Client: Which surface of the target, a DUF3168 domain-containing protein, does this minibinder cover?
Target sequence: MSIRESIANNLVDTLQAVITPVNIKYVTREPFDFAKLSSAQFPAILVRSAGEDREDSSIGGSITQRMATINYDLICYVKGSVIDTARNNIIAAIEDGLDVDRSRGGFALDTQITQVEIDEGSIDPVGGVIITVRVLYQYNRGAT
Starting binder: SIIERIREIARRADEVAESEDAEGVYRYLLDAVEEIERLEEEADLTEEVRYAFRAAKNELYKLLFKAGREMRRQRRRRQ

The predicted pose of the binder on its target:
């Protein structure tokens, strides 16, 4: 299993385990249509890879090690009687959940939330949030 | 084919989303979502076609959320 695959699995497992301030009910890497989910499946999160940057991690020595930064989009769908509160709750849940172990189970050096984007009511009565997560990891050249 | 039409809608949305005119992008993306939903209502929904619709919708919603945020940011700077 590649380091990238292990990190993605850790993100899903970590988010699926979150119960405060909101219980994250459905986390997947497979695309889904939020309009066809039952209300019991909200909050729902699609974990989606959004690209990767790579560079050498050492100078003047061996070039067998490289650094990579993977960006993930967490596309979040929420419901609630006060939709702005529901959006804020999922943001807090993800921030707290990911901060418990920034190493992604030891596969990464760091995890950072780099952007939070809130929808402007475009999918009412469902609320939308996109959270961009950057994961930094190190690998040997030629490994995937 | 229906899958080619779905992919074309998403591809054009990705191209339009590169524009600096966030309000224009936002409006285009709303229209793209309406188009994809009308197409889904007409389509013969095999599993392959269902997956293509789900993937395209998720891309469109991602772009729509980003464009909406940028549109609001641009409006604040003009004030």
């Amino acid at each position: 299993m590649s380091i990238r695959e292990s990190i993605a699995n850790n993100l899903v497992d970590t988010l699926q385990a979150v119960i405060t301030p909101v219980n994250i009910k459905y986390v997947t890497r497979e695309p889904f249509d939020f309009a066809k989910l039952s209300s019991a499946q909200f909050p729902a999160i699609l974990v989606r890879s959004a690209g990767e940057d790579r560079e050498d991690s050492s100078i003047g020595g061996s070039i067998t090690q490289r650094m990579a930064t993977i960006n993930y989009d967490l596309i979040c769908y929420v419901k609630g009687s006060v939709i702005d509160t529901a959006r804020n709750n999922i943001i807090a849940a993800i921030e707290d959940g990911l901060d418990v172990d920034r190493s992604r189970g030891g596969f990464a050096l760091d995890t950072q939330i780099t952007q939070v984007e809130i929808d402007e009511g475009s999918i009412d009565p469902v609320g939308g949030v996109i959270i961009t997560v950057r994961v930094l990891y190190q690998y040997n050249r030629g490994a995937t | 084919s229906i899958i080619e039409r779905i992919r074309e809608i998403a591809r054009r949305a990705d191209e339009v989303a590169e524009s600096e005119d966030a309000e224009g992008v936002y409006r285009y993306l709303l229209d793209a979502v309406e188009e994809i939903e009308r197409l889904e209502e007409e389509a013969d929904l095999t599993e392959e076609v269902r997956y293509a619709f789900r993937a395209a919708k998720n891309e469109l919603y991602k772009l729509l959320f980003k464009a909406g945020r940028e549109m609001r940011r641009q409006r604040r700077r003009r004030q």

Consultant: Its third helix lies across the target's sheet, where Leu46, Ile75 and Ile130 neighbour charged Arg48 and Asp73. Flanking this are the target's Pro31 to Lys36 stretch and its acidic Asp119 to Ile123 loop. All structures and binding effects here are computed, with no experimental test.

Client: The first variant has phenylalanine in place of the binder's Tyr61 and aspartate in place of Phe65. Tyr61 touches target Phe34 and Ile123; Phe65 touches Asp119, Ile123, Gly128 and Ile130. Summarise the predicted consequence.

Consultant: Reduced binding, with no reliable placement. A charge on that largely nonpolar patch, beside target Asp119, is probably costly, though neither mutation is isolated.

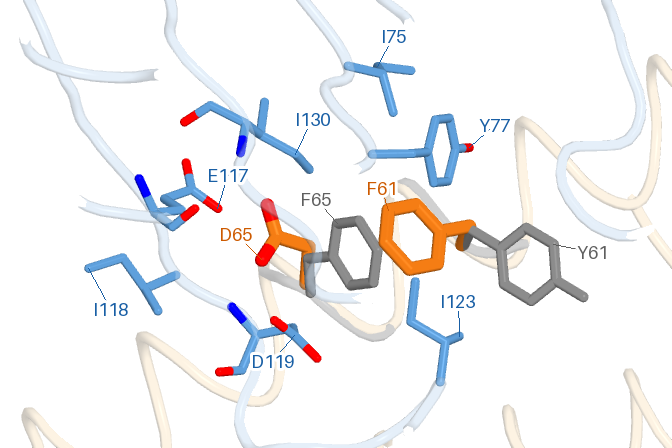
Phe61 and Asp65 overlaid on the earlier pose near target Tyr77, Asp119 and Ile130, with old side chains gray, new ones orange and target residues blue. Only one of the repeated predictions is pictured each time, with dashes for its possible hydrogen bonds; only those that persist from model to model count as bonds in the text.

Client: Tell me what phenylalanine in place of Tyr51, which touches target Pro31, and tyrosine in place of Phe65 do to predicted affinity.

Consultant: They lower it, leaving the pose uncertain. One removes a hydroxyl and the other adds one; either could be responsible.

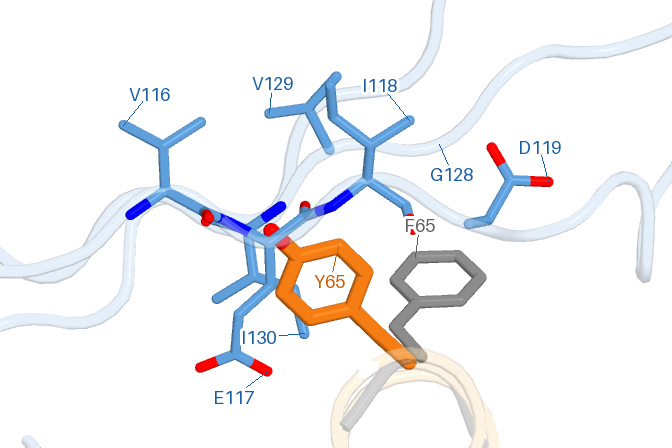
Tyr65 overlaid on the earlier pose near target Asp119, Gly128 and Ile130.

Client: Gly68 only grazes target Glu120. Is arginine in its place predicted to bind better?

Consultant: No, comparably. Arginine hydrogen-bonds to Glu120's backbone and touches target Gly121 and Ser122, but binder Tyr26 loses Ser122, perhaps cancelling the gain. The starting sequence remains the working design.

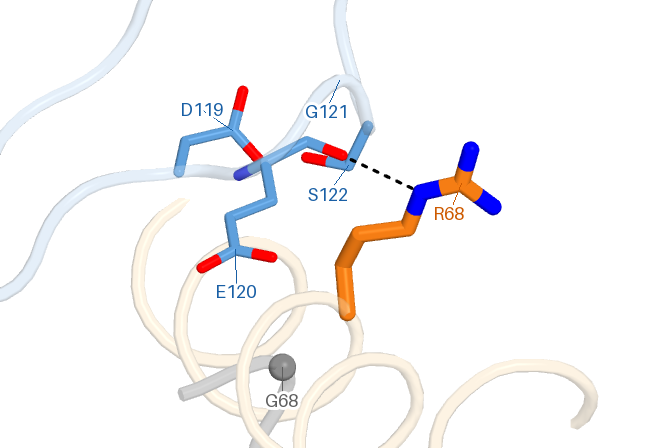
Arg68 beside target Glu120, Gly121 and Ser122.

Client: Now tyrosine in place of Phe65, with aspartate in place of Glu59, which forms a salt bridge with target Arg48. What consequence is predicted?

Consultant: Reduced binding and no dependable pose. Aspartate may fall short of Arg48, or tyrosine may crowd its patch.

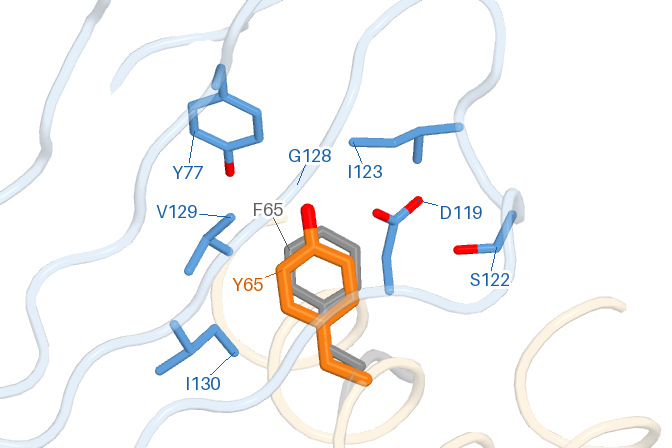
Tyr65 near target Asp119, Ile123 and Ile130.

Client: What do phenylalanine in place of Tyr51 and asparagine in place of Lys66, which lies against target Glu117, do to affinity?

Consultant: They are predicted to lower it, and the placement is doubtful. Losing a positive charge near Glu117 might matter, as might the missing hydroxyl.

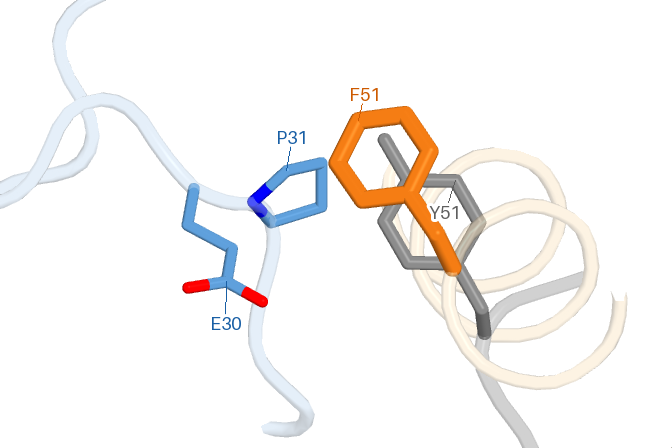
Phe51 beside target Glu30 and Pro31.

Client: Asn58 touches target Leu46 and hydrogen-bonds to Tyr77 and Phe32's backbone. Lys62 pairs with target Asp73 and touches Ile130, close to like-charged Arg48. Are aspartate in place of Asn58 and arginine in place of Lys62 predicted to be better?

Consultant: No, worse, with no trustworthy pose. Aspartate lacks the amide's hydrogen-bond donor, and arginine keeps a positive charge beside Arg48; either may hurt.

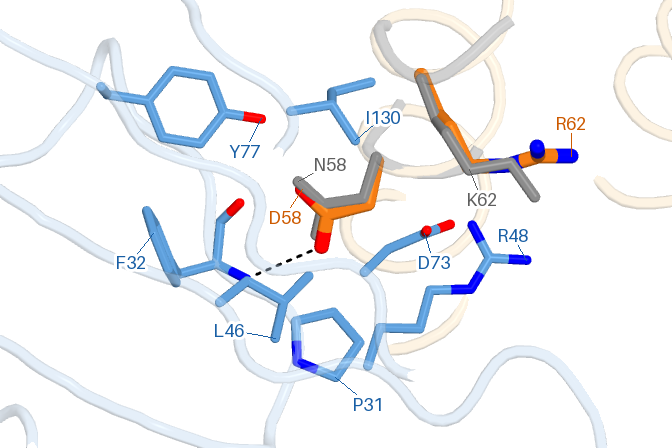
Asp58 and Arg62 near target Phe32, Arg48, Asp73 and Tyr77.

Client: Summarise the prediction for valine in place of Ala55, which brushes target Pro31, with leucine in place of Lys66, Glu117's neighbour.

Consultant: Reduced binding, without a settled pose. Position 66 again loses its charge, though valine could also crowd Pro31.

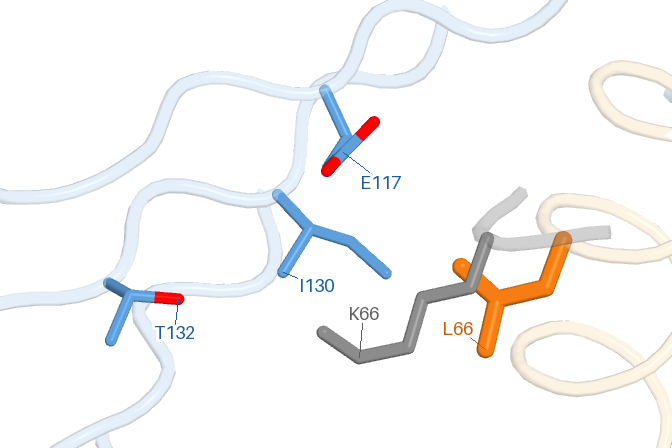
Leu66 near target Glu117, Ile130 and Thr132.

Client: What does methionine in place of the hydrogen-bonding Asn58 do to affinity on its own?

Consultant: It lowers predicted affinity and leaves the placement unresolved. Considering the aspartate variant too, I infer that this spot suits a small, neutral amide.

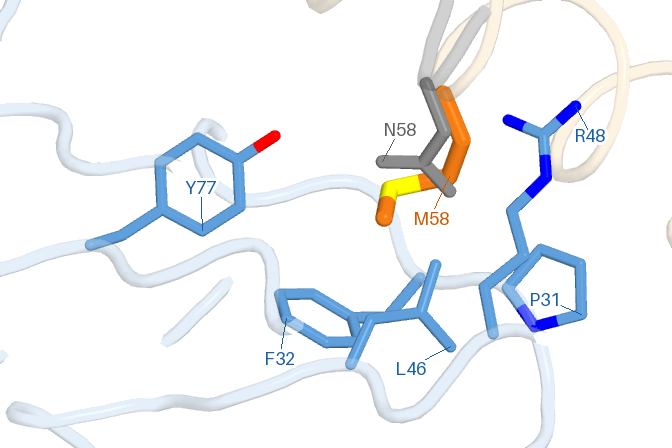
Met58 among target Phe32, Leu46 and Tyr77.

Client: Arg54 touches target Pro31 and Phe32, hydrogen-bonding to Pro31's backbone; Arg72 forms a salt bridge with target Glu120. Is tyrosine in place of each predicted to be better?

Consultant: Yes, far better, and this becomes the working design. Tyr54 spreads across target Pro31, Phe32, Asp33 and Lys36, while Tyr72 rests on Glu120, which now pairs with binder Arg69. Broad ring contact plausibly outweighs the lost polar bonds, though the credit cannot be divided.

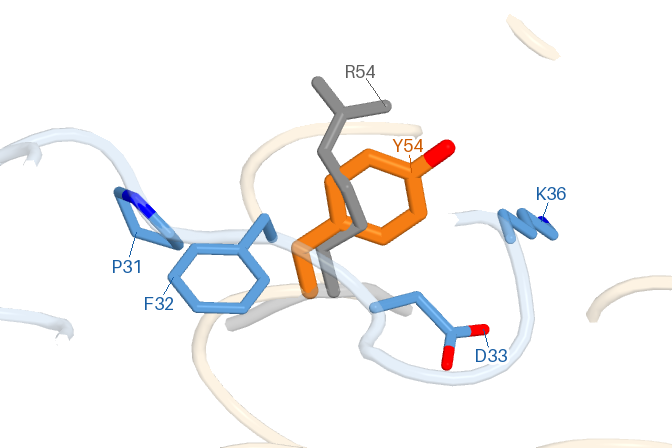
Tyr54 against target Pro31, Phe32, Asp33 and Lys36.

Client: Lys57 forms a salt bridge with target Asp33, near Lys36. Summarise the prediction for tryptophan in its place.

Consultant: Greatly reduced binding, with no credible pose. The bulky ring cannot supply that charge pairing, which is the likely cost.

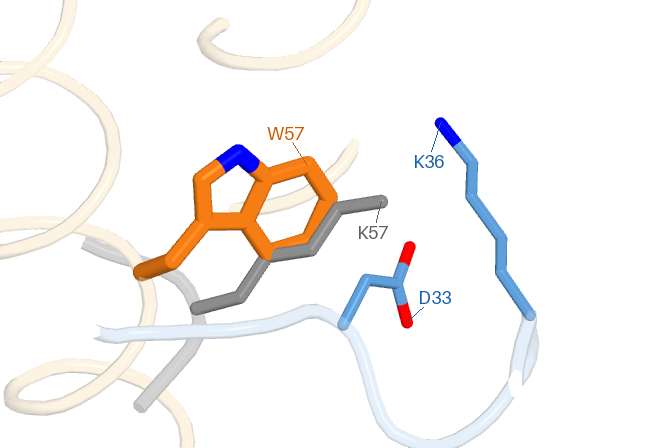
Trp57 near target Asp33 and Lys36.

Client: Tell me what lysine in place of Tyr51, on target Pro31, and tryptophan in place of Tyr61, on target Phe34 and Ile123, do to predicted affinity.

Consultant: They lower it sharply, and the pose is unreliable. Lysine gives up a ring against proline, and tryptophan may be too large.

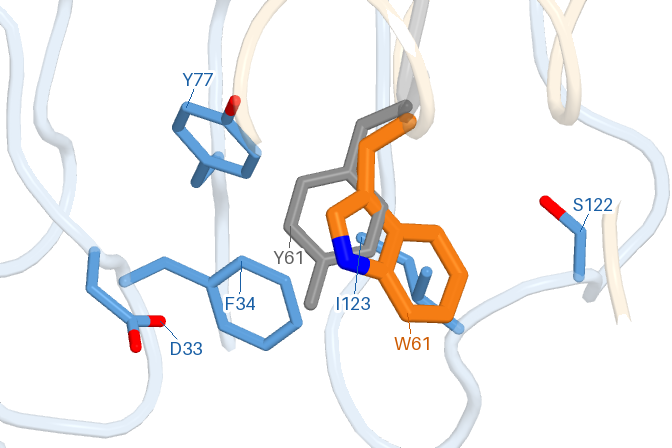
Trp61 overlaid on the earlier pose near target Phe34, Tyr77 and Ile123.

Client: Is isoleucine in place of Phe65, on the patch around target Gly128, predicted to be better?

Consultant: Yes, far better, so it joins the working design. Ile65 keeps target Asp119, Gly128 and Ile130 but leaves Ile123. Binder Lys62 reaches target Ile75, and Leu64 gains a backbone hydrogen bond to target Ser122, although Asn58 loses its bond to Tyr77 and Arg69 its bridge to Glu120. A smaller nonpolar side chain probably lets the helix settle more snugly.

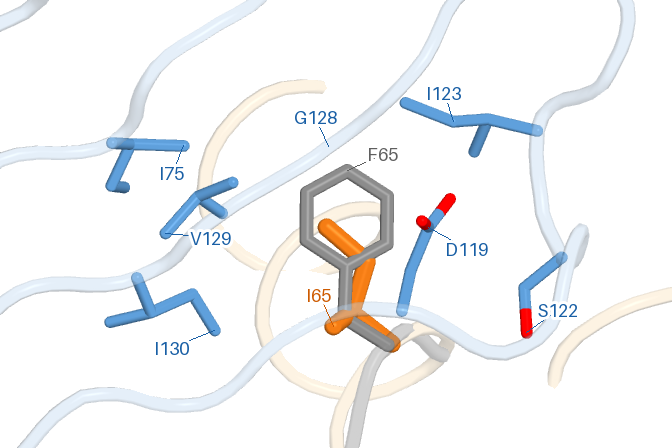
Ile65 near target Asp119, Gly128 and Ile130.

Client: Summarise the prediction for phenylalanine in place of Tyr72, which rests on target Glu120.

Consultant: Essentially unaltered binding. The ring keeps that contact, so the hydroxyl seems dispensable. Tyr72 stays.

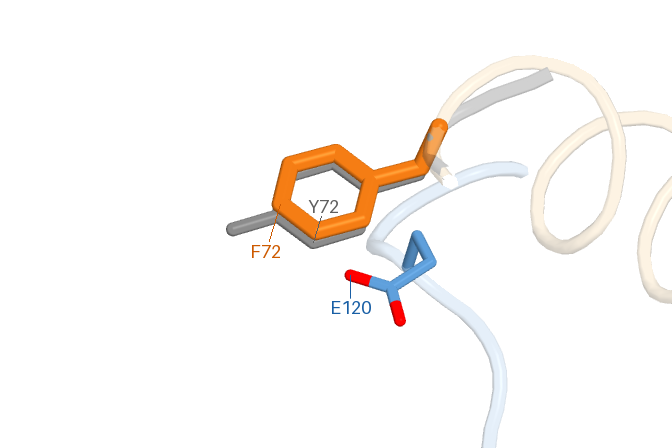
Phe72 beside target Glu120.

Client: Lys62 pairs with target Asp73 and touches Ile75 and Ile130, near Arg48. Arg69 touches target Glu117 and Ile118, hydrogen-bonding to Ile118's backbone. What do tyrosine in place of Lys62 and histidine in place of Arg69 do to affinity?

Consultant: They raise predicted affinity, and both enter the working design. Tyr62 lies against Arg48, Ile75 and Ile130, while His69 keeps Glu117 and the backbone bond. Binder Leu64 and Ile65 also reach target Ile123. Relieving repulsion from Arg48 may repay the lost salt bridge, but neither mutation is tested alone.

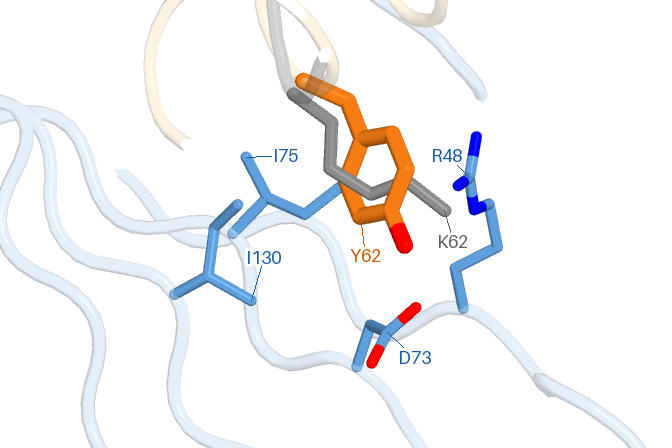
Tyr62 among target Arg48, Asp73, Ile75 and Ile130.

Client: Tyr54 covers target Pro31, Phe32 and Asp33; Leu64 touches target Ile123, with a backbone bond to Ser122. Are methionine in place of Tyr54 and aspartate in place of Leu64 predicted to be better?

Consultant: No, far worse. Met54 only skims its patch. Asp64 hydrogen-bonds to Ser122, but binder positions 61, 64 and 65 all lose target Ile123. Weaker packing at either site could explain it.

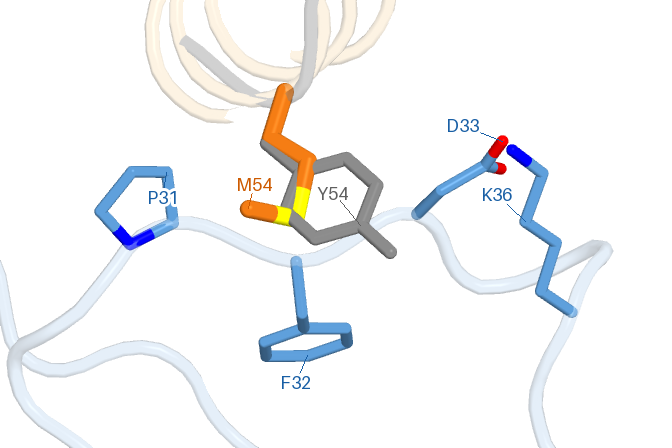
Met54 near target Pro31, Phe32 and Asp33.

Client: Summarise the prediction for methionine in place of Leu64 and tyrosine in place of Ile65. Both touch target Ile123, and Ile65 also meets Asp119, Gly128, Val129 and Ile130.

Consultant: Greatly reduced binding, with no convincing placement. Every variant carrying Tyr65 fares worse, suggesting limited room, although it always accompanies another mutation.

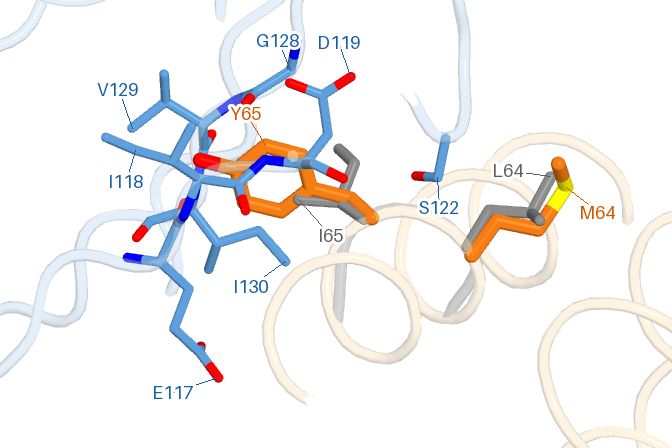
Met64 and Tyr65 overlaid on the earlier pose near target Ser122, Gly128 and Ile130.

Client: What does aspartate in place of Glu20, a binder loop residue without steady target contact, do to affinity?

Consultant: It leaves predicted affinity about unchanged and is not kept. Aspartate likewise makes no lasting contact.

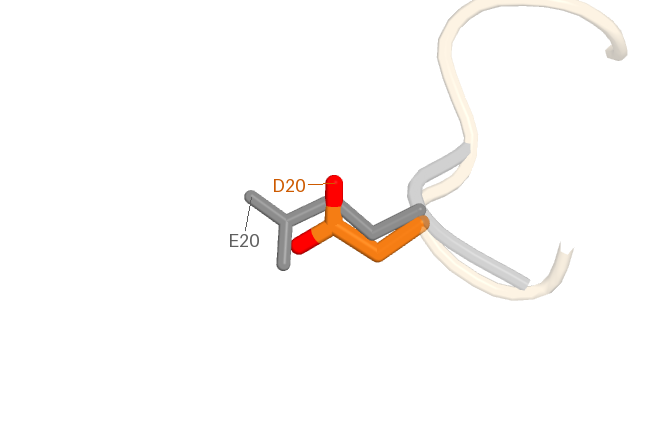
Asp20, with no target residue close enough to be drawn.

Client: Which design comes out best overall?

Consultant: The one carrying Tyr54, Tyr62, Ile65, His69 and Tyr72, predicted to bind far better than the start, with a confidently modelled interface.
Final binder: SIIERIREIARRADEVAESEDAEGVYRYLLDAVEEIERLEEEADLTEEVRYAFYAAKNELYYLLIKAGHEMYRQRRRRQ

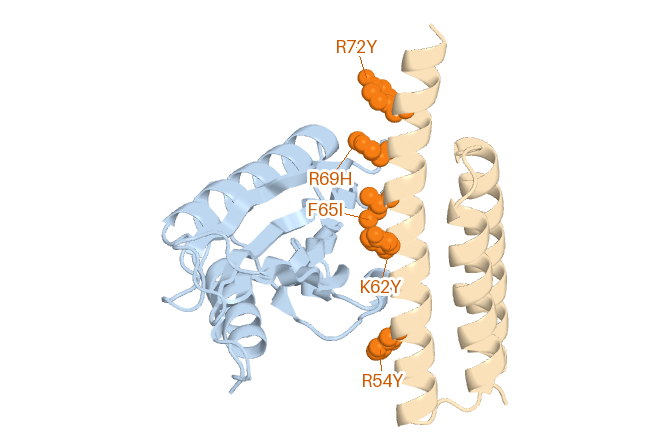
The final complex, with the target pale blue, the binder pale orange and side chains differing from the start as orange spheres.

Client: What does this target want from a binder?

Consultant: The predictions favor a third helix with compact, nonpolar Ile65 over target Gly128 and Ile130, and Tyr61 and Leu64 against target Ile123. Rings suit the surrounding positions: Tyr54 on target Pro31 and Phe32, Tyr62 beside Arg48, and tyrosine or phenylalanine at 72 on Glu120. His69 holds the target's Ile118 backbone, though its benefit, like those of the new tyrosines, is seen only in combination.

They also favor keeping binder Lys57 opposite Asp33 and a small amide at 58, avoiding tryptophan and methionine there respectively. On weaker evidence from paired mutations, retain binder Tyr51, Glu59 and Lys66, and avoid aspartate at 64 or 65 and larger rings at 61 or 65.